Designing an antibody against Excisionase

A loop methionine lies at the heart of this site on Excisionase, offering a flexible, nonpolar side chain among several charged neighbours. The binder is an antibody Fv. All structures and outcomes here are computed predictions, with no experimental confirmation.

Target sequence: MNNVIQLSPNEWVCESVLIAVTGLKPGTILRARKECWMVGREYIHVSPDGNPKPSSECMYNRKAVDAWVTSMKNKQPG

Starting binder: VH: QVQLVQSGAEVKKPGASVKVSCKAFGYTSNDSYTHWVRQAPGQGLEWVGWIDILEDETNYAQKFQGRVTMTRDTSISTAYMELSRLRSDDTAVYYCARNRFGTFDIPIWGQGTMVTVSS VL: DIQMTQSPSSVSASVGDRVTIACRASESVNDYLNWYQQRPGKAPQLLIYAADKLDSGVPSRFSGSGSGTDFTLTINSLQPEDFATYYCQQDGSRVLTFGGGTKLEIK

Computed backbone of the complex, before any changes:
């Protein structure tokens, strides 16, 4: 009988963690936000007062980004 | 809860423009989109476009490129859709709709604005 | 743009029936597929998001299934208030598209 300890990743991660776990480069992330991703799906803006600005830091949904990466396999070349 | 209240019905002649407003009441976040969706009488739903409230970025369905302009005024929590060079087949109910902060699904809809284009 | 094909375009059914509505996308949208109910003269109301997740307050007789390109909305034990038009909508891309709708009519 094996006890399995499963670590659930944080749903929302900062950019540095996203880069570390996905290998996506900062430029790719920026282009994806502008061309492919949608607020509330792959990313959100956060600020301590709850009123983010365009310059506010982003948090990323690892599951949604992974789904997006997986979708690229089905659209080659594309 | 967020409520969206739209401006009243409009009757326009072909070639004119119409500007519909959509005011948000309740707690809102600017890190969201306002979508515009229209429905001609007896027909299905047709997405017109969205505006990213925070970034002031727009994305329009190809059919409306060049005729639609979406804007917003965050100081009064209001988004606008202007459609120019109206024709009779633009007769429709125009809805604004909004995602919840932190999600992309669109659960929040305005009551709709009837725009009638007739000669 | 991703085309959404909805079938059937209309269905007649009786209270208590089980109804199934299909939606097909022209390319994969993963699980980014939503279902809406629209009663006559009213704005659409979200029922299902992310293919199979019920929005808050939606009765459990509604269920969604599918992923990729093929999706299904099922209504178990149809109630009088369920006679409406149903739309699927994809948000797998920045350009959103709706299915053509399915009108559910009382038999």
């Amino acid at each position: 009988m094996n006890n399995v300890i499963q670590l659930s990743p944080n749903e929302w991660v900062c950019e540095s963690v996203l880069i570390a776990v996905t290998g996506l480069k900062p430029g790719t992330i920026l282009r994806a936000r502008k061309e492919c991703w949608m607020v509330g799906r792959e990313y959100i803006h956060v600020s301590p007062d709850g009123n983010p600005k365009p310059s506010s830091e982003c948090m990323y949904n690892r599951k949604a980004v992974d789904a997006w990466v997986t979708s690229m396999k089905n659209k080659q070349p594309g | 809860q967020v409520q969206l209240v739209q401006s009243g019905a409009e009757v326009k002649k072909p070639g004119a423009s119409v500007k519909v407003s959509c005011k948000a009441f309740g707690y809102t976040s600017n890190d969201s989109y306002t979508h515009w969706v229209r429905q001609a009488p007896g027909q299905g739903l047709e997405w017109v476009g969205w505006i990213d409230i925070l970034e002031d970025e727009t994305n329009y369905a190809q059919k409306f490129q060049g005729r639609v302009t979406m804007t917003r005024d965050t100081s009064i929590s209001t988004a606008y859709m202007e459609l120019s060079r109206l024709r009779s087949d633009d007769t429709a109910v125009y809805y604004c709709a909004r995602n919840r902060f932190g999600t992309f699904d669109i659960p929040i809809w305005g009551q709709g604005t009837m725009v009638t284009v007739s000669s | 743009d991703i085309q959404m094909t909805q079938s059937p375009s209309s269905v007649s059914a009786s209270v208590g029936d089980r109804v199934t509505i299909a939606c097909r996308a022209s390319e994969s949208v993963n699980d980014y597929l939503n279902w809406y109910q629209q009663r006559p003269g009213k704005a659409p109301q979200l029922l299902i998001y992310a293919a199979d997740k019920l929005d808050s307050g939606v009765p459990s007789r509604f269920s969604g299934s599918g992923s990729g390109t093929d999706f299904t909305l099922t209504i178990n034990s149809l109630q009088p208030e369920d006679f409406a038009t149903y739309y699927c909508q994809q948000d797998g891309s920045r350009v959103l598209t709706f299915g053509g709708g399915t009108k559910l009519e009382i038999k």

Binder residues carry H: (heavy) or L: (light) and are numbered sequentially along each chain, while target residues have no prefix. Initially, H:Tyr33 and H:Trp50 lie against the methionine, Met38, and other binder residues reach Val39, Arg41 and His45. Each variant is made from and compared with the parent sequence, the best design so far.

1. Is combining H:Leu54Gln, H:Asn99Tyr and L:Arg94Asn likely to strengthen binding? No, it is predicted to weaken it greatly. In the parent, H:Leu54 rests on His45, Lys53 and Pro54, H:Asn99 grazes Val39, and L:Arg94 hydrogen-bonds to the backbone of Arg33, Lys34 and Trp37. Asparagine may be too short for those bonds, but the variant cannot be placed reliably and no mutation can be singled out.

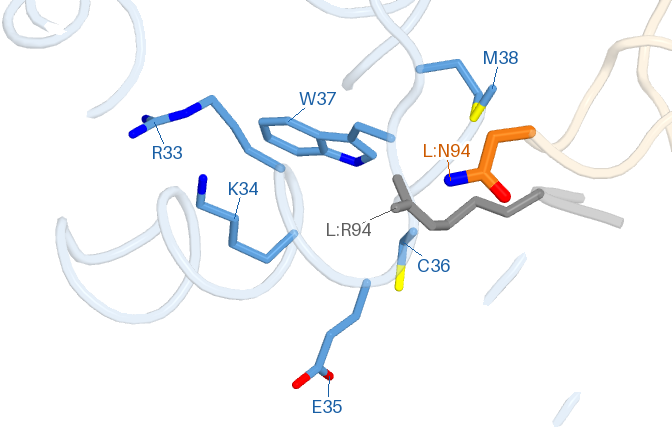
L:Arg94Asn overlaid on the parent's pose, with the old side chain gray, the new one orange and target residues Arg33 to Met38 blue. Only one of the repeated predictions is pictured each time, with dashes for its possible hydrogen bonds; the description keeps to bonds found in a majority of the models.

2. Would you tag H:Asp31Thr as better, worse or a tie? Far worse, by prediction. The aspartate contacts Val39 and hydrogen-bonds to both the side chain and backbone of His45. Threonine branches close to the main chain and may not reproduce that geometry, though there is no dependable model of the complex to check.

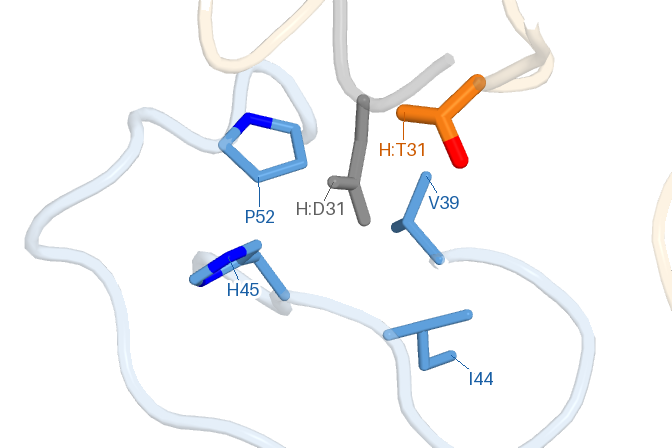
H:Asp31Thr beside Val39, Ile44, His45 and Pro52.

3. If you tried H:Leu54His with L:Asp91Tyr, what would you anticipate? A steep decline in predicted binding. The mutations replace the leucine lying on His45, Lys53 and Pro54 and the aspartate whose backbone bonds to Arg41. Either ring might fit poorly, but the variant's placement is too uncertain to say.

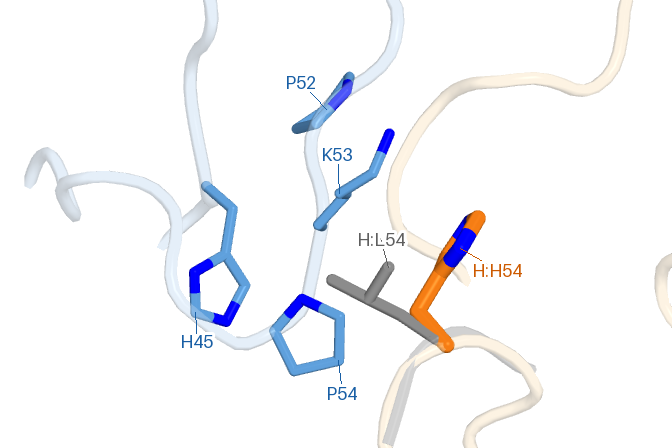
H:Leu54His among His45, Pro52, Lys53 and Pro54.

4. Should you expect H:Phe104Leu to leave binding intact, or change it? Expect a change for the better. Phenylalanine at this CDR-H3 position lies against Arg41, whereas leucine reaches Met38 as well. The smaller, more flexible side chain seems to settle between the two, and it is carried forward.

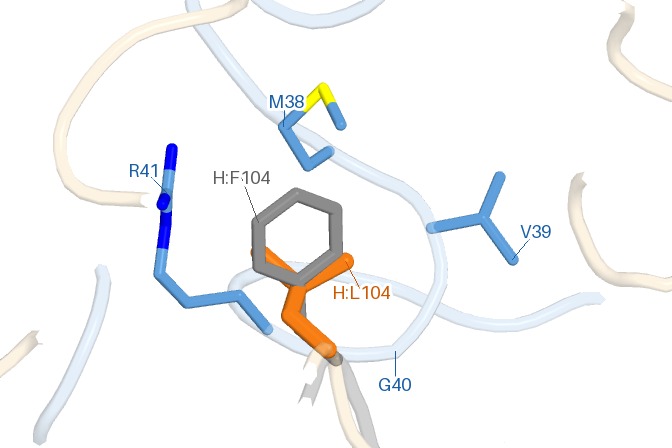
H:Phe104Leu next to Met38, Val39, Gly40 and Arg41.

5. Are L:Tyr32Phe and L:Ser93Gly likely to strengthen binding? No, the pair is predicted to be neutral. The ring still meets Arg41 without its hydroxyl, the backbones of L:Gly92 and L:Gly93 now bond to that arginine, and H:Phe101 reaches Ile44. These added contacts bring no net gain, so the parent sequence stays.

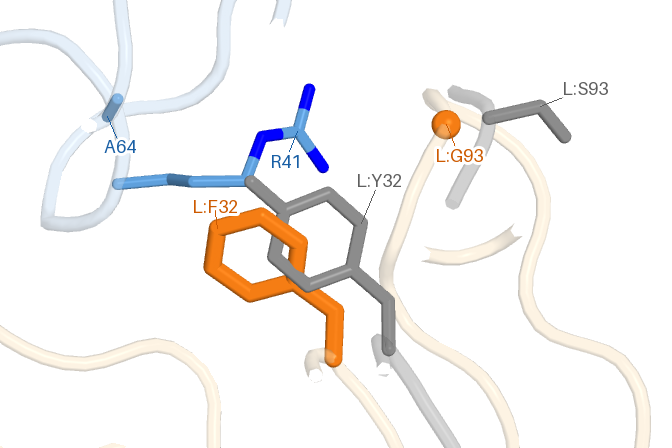
L:Tyr32Phe and L:Ser93Gly with Arg41 and Ala64.

6. Is the variant with H:Asp31Gln, L:Asn30Ile and L:Leu96Phe better, worse or tied? Better, as modelled. H:Gln31 gives up the bond to the His45 side chain, keeps the backbone one and extends to Pro52. L:Ile30 finds Ala67 where asparagine had no lasting partner, and L:Phe96 presses on Met38, which leucine only brushed. L:Asp91 also gains a salt bridge to Arg41. Broader nonpolar contact may explain the gain, though the credit cannot be divided. All three mutations are kept.

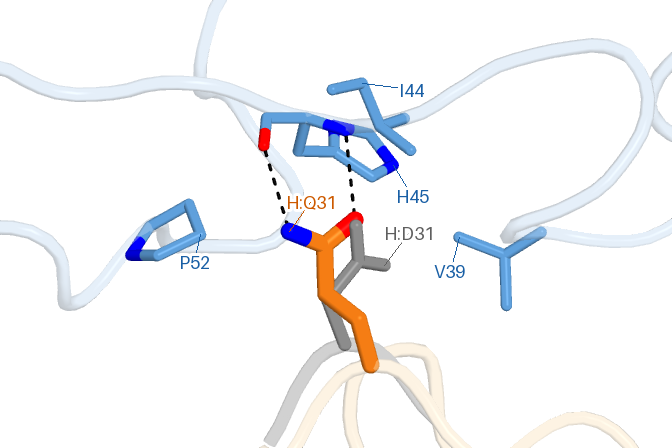
H:Asp31Gln beside Val39, Ile44, His45 and Pro52.

7. What would you anticipate from L:Arg94Tyr? A large drop in predicted binding. Tyrosine still lies along Glu35, Cys36 and Met38 and bonds to the Lys34 backbone, but the bonds to the Glu35 and Trp37 backbones disappear. Arginine's guanidinium can donate to several carbonyls at a helix end, a job that a lone hydroxyl probably cannot do.

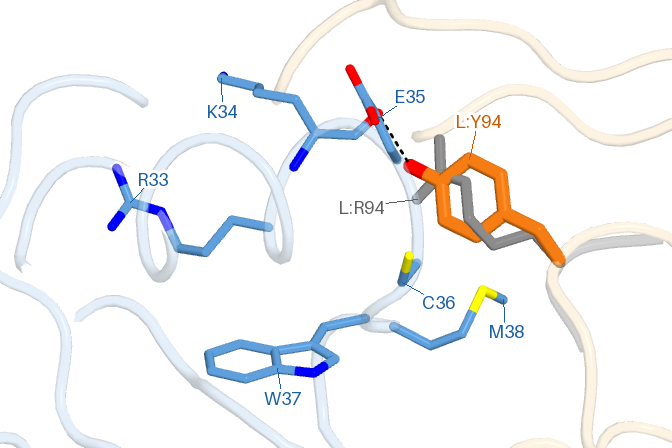
L:Arg94Tyr against the stretch from Arg33 to Met38.

8. Should H:Asp52Ala with H:Glu57Lys leave binding intact, or change it? The predicted change is for the better. H:Asp52 only skims Val39, and alanine has no stable contact. H:Glu57 hardly reaches Lys34, while lysine hydrogen-bonds to Tyr43 and the Arg33 backbone. Nearby, H:Glu55 trades its Lys34 salt bridge for contact with Val39 and a bond to Tyr43. The new bonds or less crowding of negative charge in CDR-H2 could be responsible. Both mutations join the parent sequence.

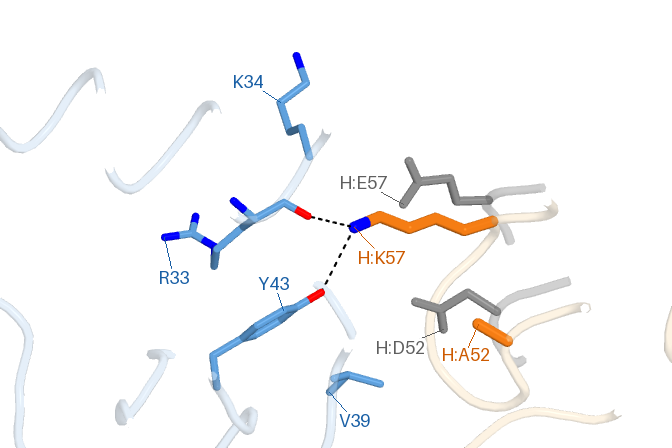
H:Glu57Lys and H:Asp52Ala with Arg33, Lys34, Val39 and Tyr43.

9. Are L:Glu27Asp, L:Gly92Ile and L:Arg94Ser likely to strengthen binding? No, they are predicted to weaken it. Either acid at L:27 scarcely meets Lys75, and L:Ile92 adds a backbone bond to Arg41. Serine loses all of arginine's bonds to the backbone of Arg33, Lys34, Glu35 and Trp37, which is the likeliest cause given variant 7.

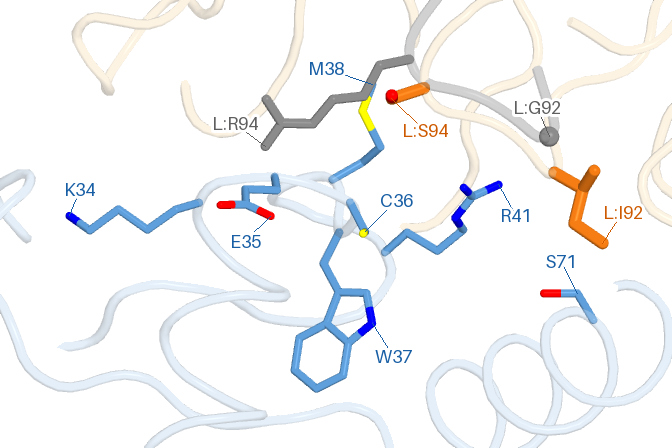
L:Arg94Ser and L:Gly92Ile with Lys34 to Met38, Arg41 and Ser71.

10. How would you tag L:Gly92Val: better, worse or tie? A predicted tie. Glycine makes only glancing contact with Arg41, while valine bonds to it through the backbone. As in variant 5, another such bond appears to add little, and the mutation is not kept.

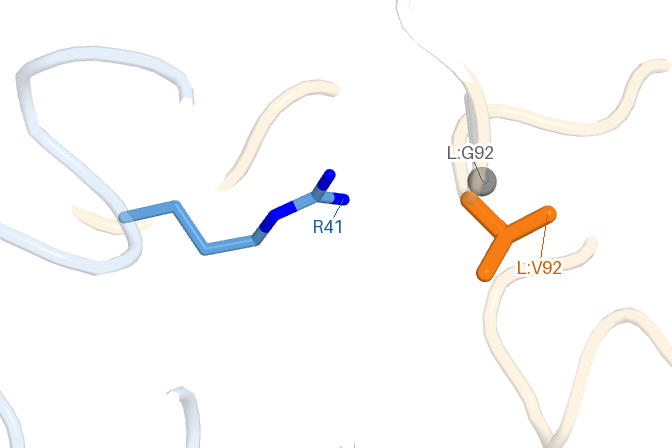
L:Gly92Val beside Arg41.

11. If you tried H:Gly102Leu, H:Asp105Ser and L:Asp91Tyr, what would follow? A decline in computed binding. H:Leu102 exchanges glycine's backbone bond with Gly40 for contact with Trp12, and H:105 stays off the target. L:Tyr91 retains the backbone bond to Arg41 but cannot form the salt bridge. That lost charge pair is a plausible cause, although it is not tested alone.

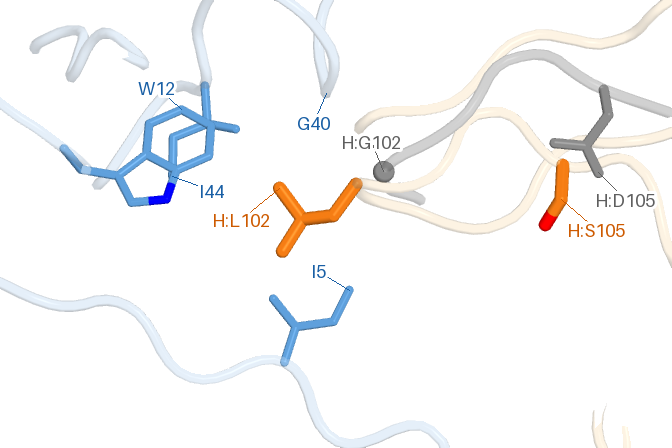
H:Gly102Leu and H:Asp105Ser with Ile5, Trp12, Gly40 and Ile44.

12. Should you expect H:Ile106Leu to preserve binding, or change it? Expect a change for the worse. Neither residue holds a contact with the target, so the contacts do not explain this result. An effect on the shape of CDR-H3 is one possibility.

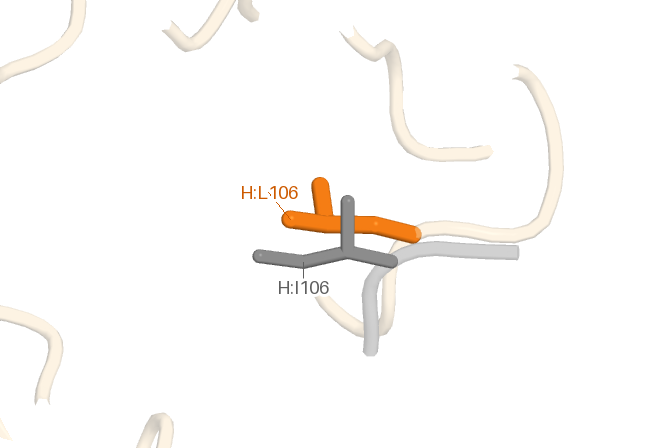
Close-up of H:Ile106Leu.

13. Is L:Ser93Thr likely to strengthen binding? No, it is modelled as neutral. Serine has no regular partner, and threonine just brushes Met38, apparently too lightly to matter. The parent sequence is unchanged.

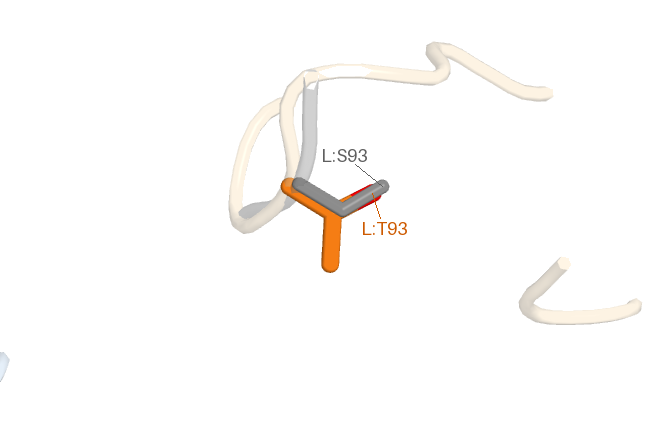
Close-up of L:Ser93Thr.

14. Better, worse or tie for H:Glu55Ile, H:Phe101Arg and L:Arg94Phe? Much worse, in the prediction. Isoleucine forfeits glutamate's hydrogen bonds to Tyr43 and His45, and H:Arg101 loses the ring's contacts with Trp12, Gly40 and Ile44. L:Phe94 covers Glu35 to Met38 but makes none of arginine's bonds to the backbone. Any of these losses could contribute.

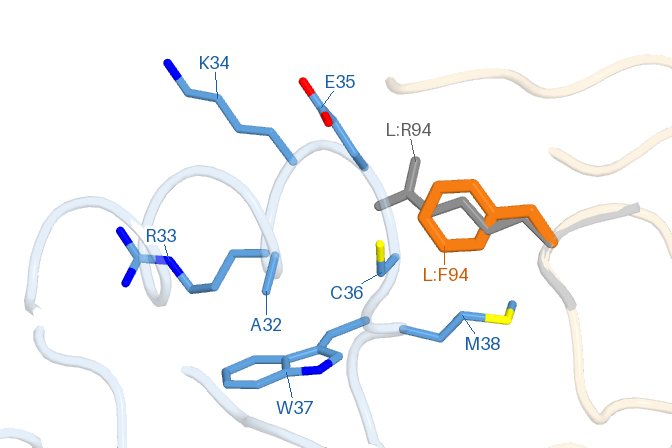
L:Arg94Phe against the stretch from Ala32 to Met38.

15. What outcome would you anticipate for H:Ser32Val? A sharp fall in predicted binding. Valine sits against Val39, which serine only grazes, but neighbouring H:Gln31 loses its contacts with Val39 and Ile44 and its bond to the His45 backbone. The added bulk seems to displace a more useful neighbour.

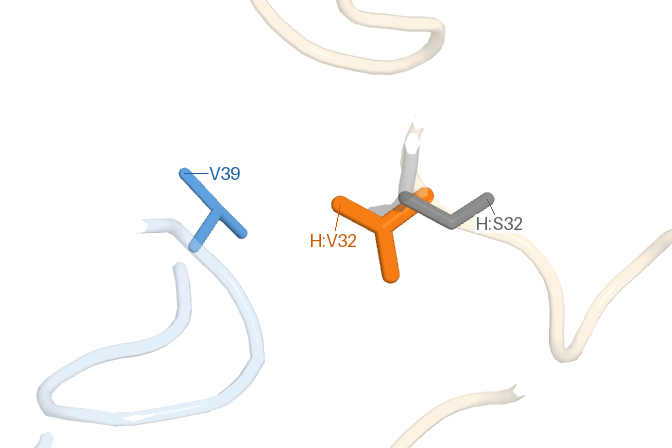
H:Ser32Val beside Val39.

16. Would H:Asp56Gly leave binding intact, or change it? It is expected to leave it intact. Neither residue engages the target. H:Gln31, H:Glu55 and H:Phe101 lose touch with Ile44, Val39 and Gly40 respectively, at no evident cost, and the parent sequence stands.

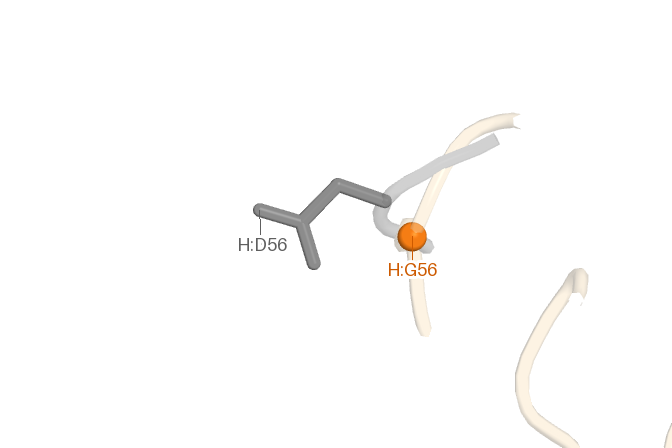
Close-up of H:Asp56Gly.

17. Are H:Lys57Glu, H:Gly102Leu and L:Gly92Val likely to strengthen binding? No, the computed effect is about neutral. Glutamate replaces lysine's bonds to Arg33 and Tyr43 with a salt bridge to Lys34, H:Leu102 again swaps Gly40 for Trp12, and the L:Val92 backbone bonds to Arg41. The variant is not kept, but it suggests that neither H:Lys57 nor H:Gly102 is indispensable.

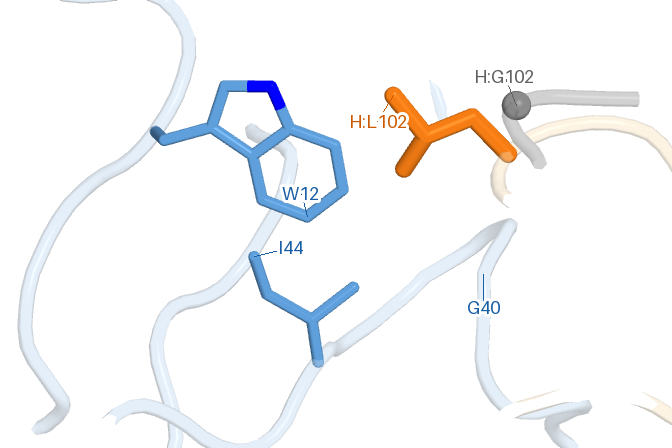
H:Gly102Leu with Trp12, Gly40 and Ile44.

18. Would you tag H:Gly102Leu, L:Gly92Phe and L:Phe96Trp as better, worse or a tie? Far worse, as computed. L:Phe92 reaches Trp68 and bonds to Arg41 through its backbone, but H:Leu102 loses the Gly40 bond without finding a partner. Both L:96 and H:Leu104 come away from Met38. Since variant 17 tolerates H:Leu102, the larger rings may be disturbing the fit around the methionine.

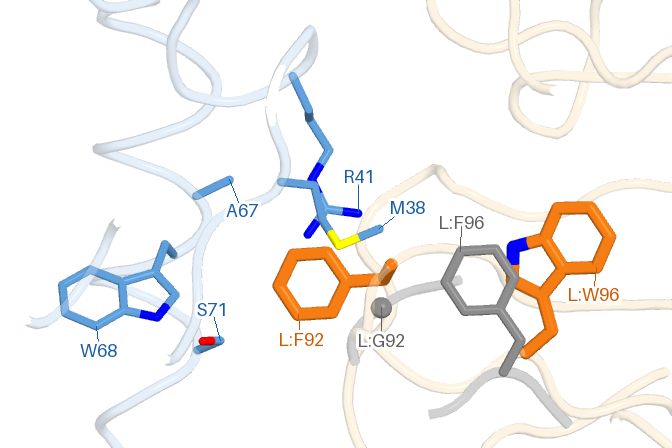
L:Gly92Phe and L:Phe96Trp with Met38, Arg41, Ala67, Trp68 and Ser71.

The best design is variant 8, which carries H:Asp31Gln, H:Asp52Ala, H:Glu57Lys, H:Phe104Leu, L:Asn30Ile and L:Leu96Phe. It is predicted to bind far better than the starting design, with moderate confidence in the modelled interface.

Final binder: VH: QVQLVQSGAEVKKPGASVKVSCKAFGYTSNQSYTHWVRQAPGQGLEWVGWIAILEDKTNYAQKFQGRVTMTRDTSISTAYMELSRLRSDDTAVYYCARNRFGTLDIPIWGQGTMVTVSS VL: DIQMTQSPSSVSASVGDRVTIACRASESVIDYLNWYQQRPGKAPQLLIYAADKLDSGVPSRFSGSGSGTDFTLTINSLQPEDFATYYCQQDGSRVFTFGGGTKLEIK

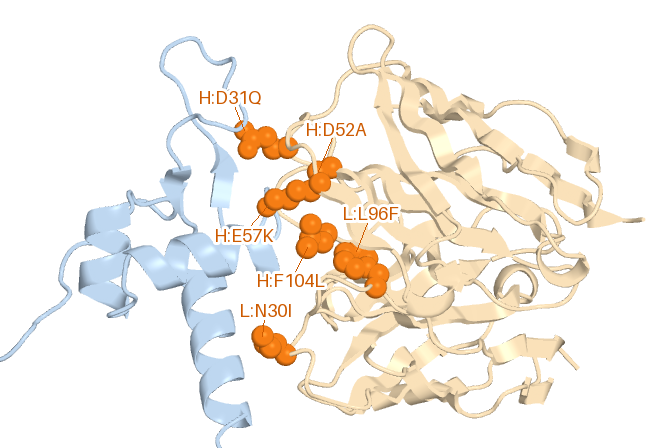
The final complex, with the target pale blue, the binder pale orange and the side chains that differ from the start as orange spheres.

Against this target, the predictions favor a close nonpolar fit around Met38, built from aromatics at H:33, H:50 and L:96 and leucine at H:104. They also favor arginine at L:94 to bond with the backbone between Arg33 and Trp37. Arg41 is well served by a ring at L:32 and aspartate at L:91.

Around Val39, Tyr43 and His45, the favored design uses the long polar side chains of H:Gln31 and H:Glu55, with H:Leu54 alongside. H:Phe101 covers Trp12 and Ile44, L:Ile30 meets Ala67 and Ser71, and H:57 finds partners as either lysine or glutamate. Support for most of these choices comes from contacts and combined mutations.

The predictions argue against replacing L:Arg94, and against threonine at H:31, valine at H:32 and leucine at H:106. Less directly, they disfavor tyrosine at L:91 and oversized rings near Met38. Extra backbone bonds to Arg41 appear to earn little, so judge each new contact by what it costs its neighbours.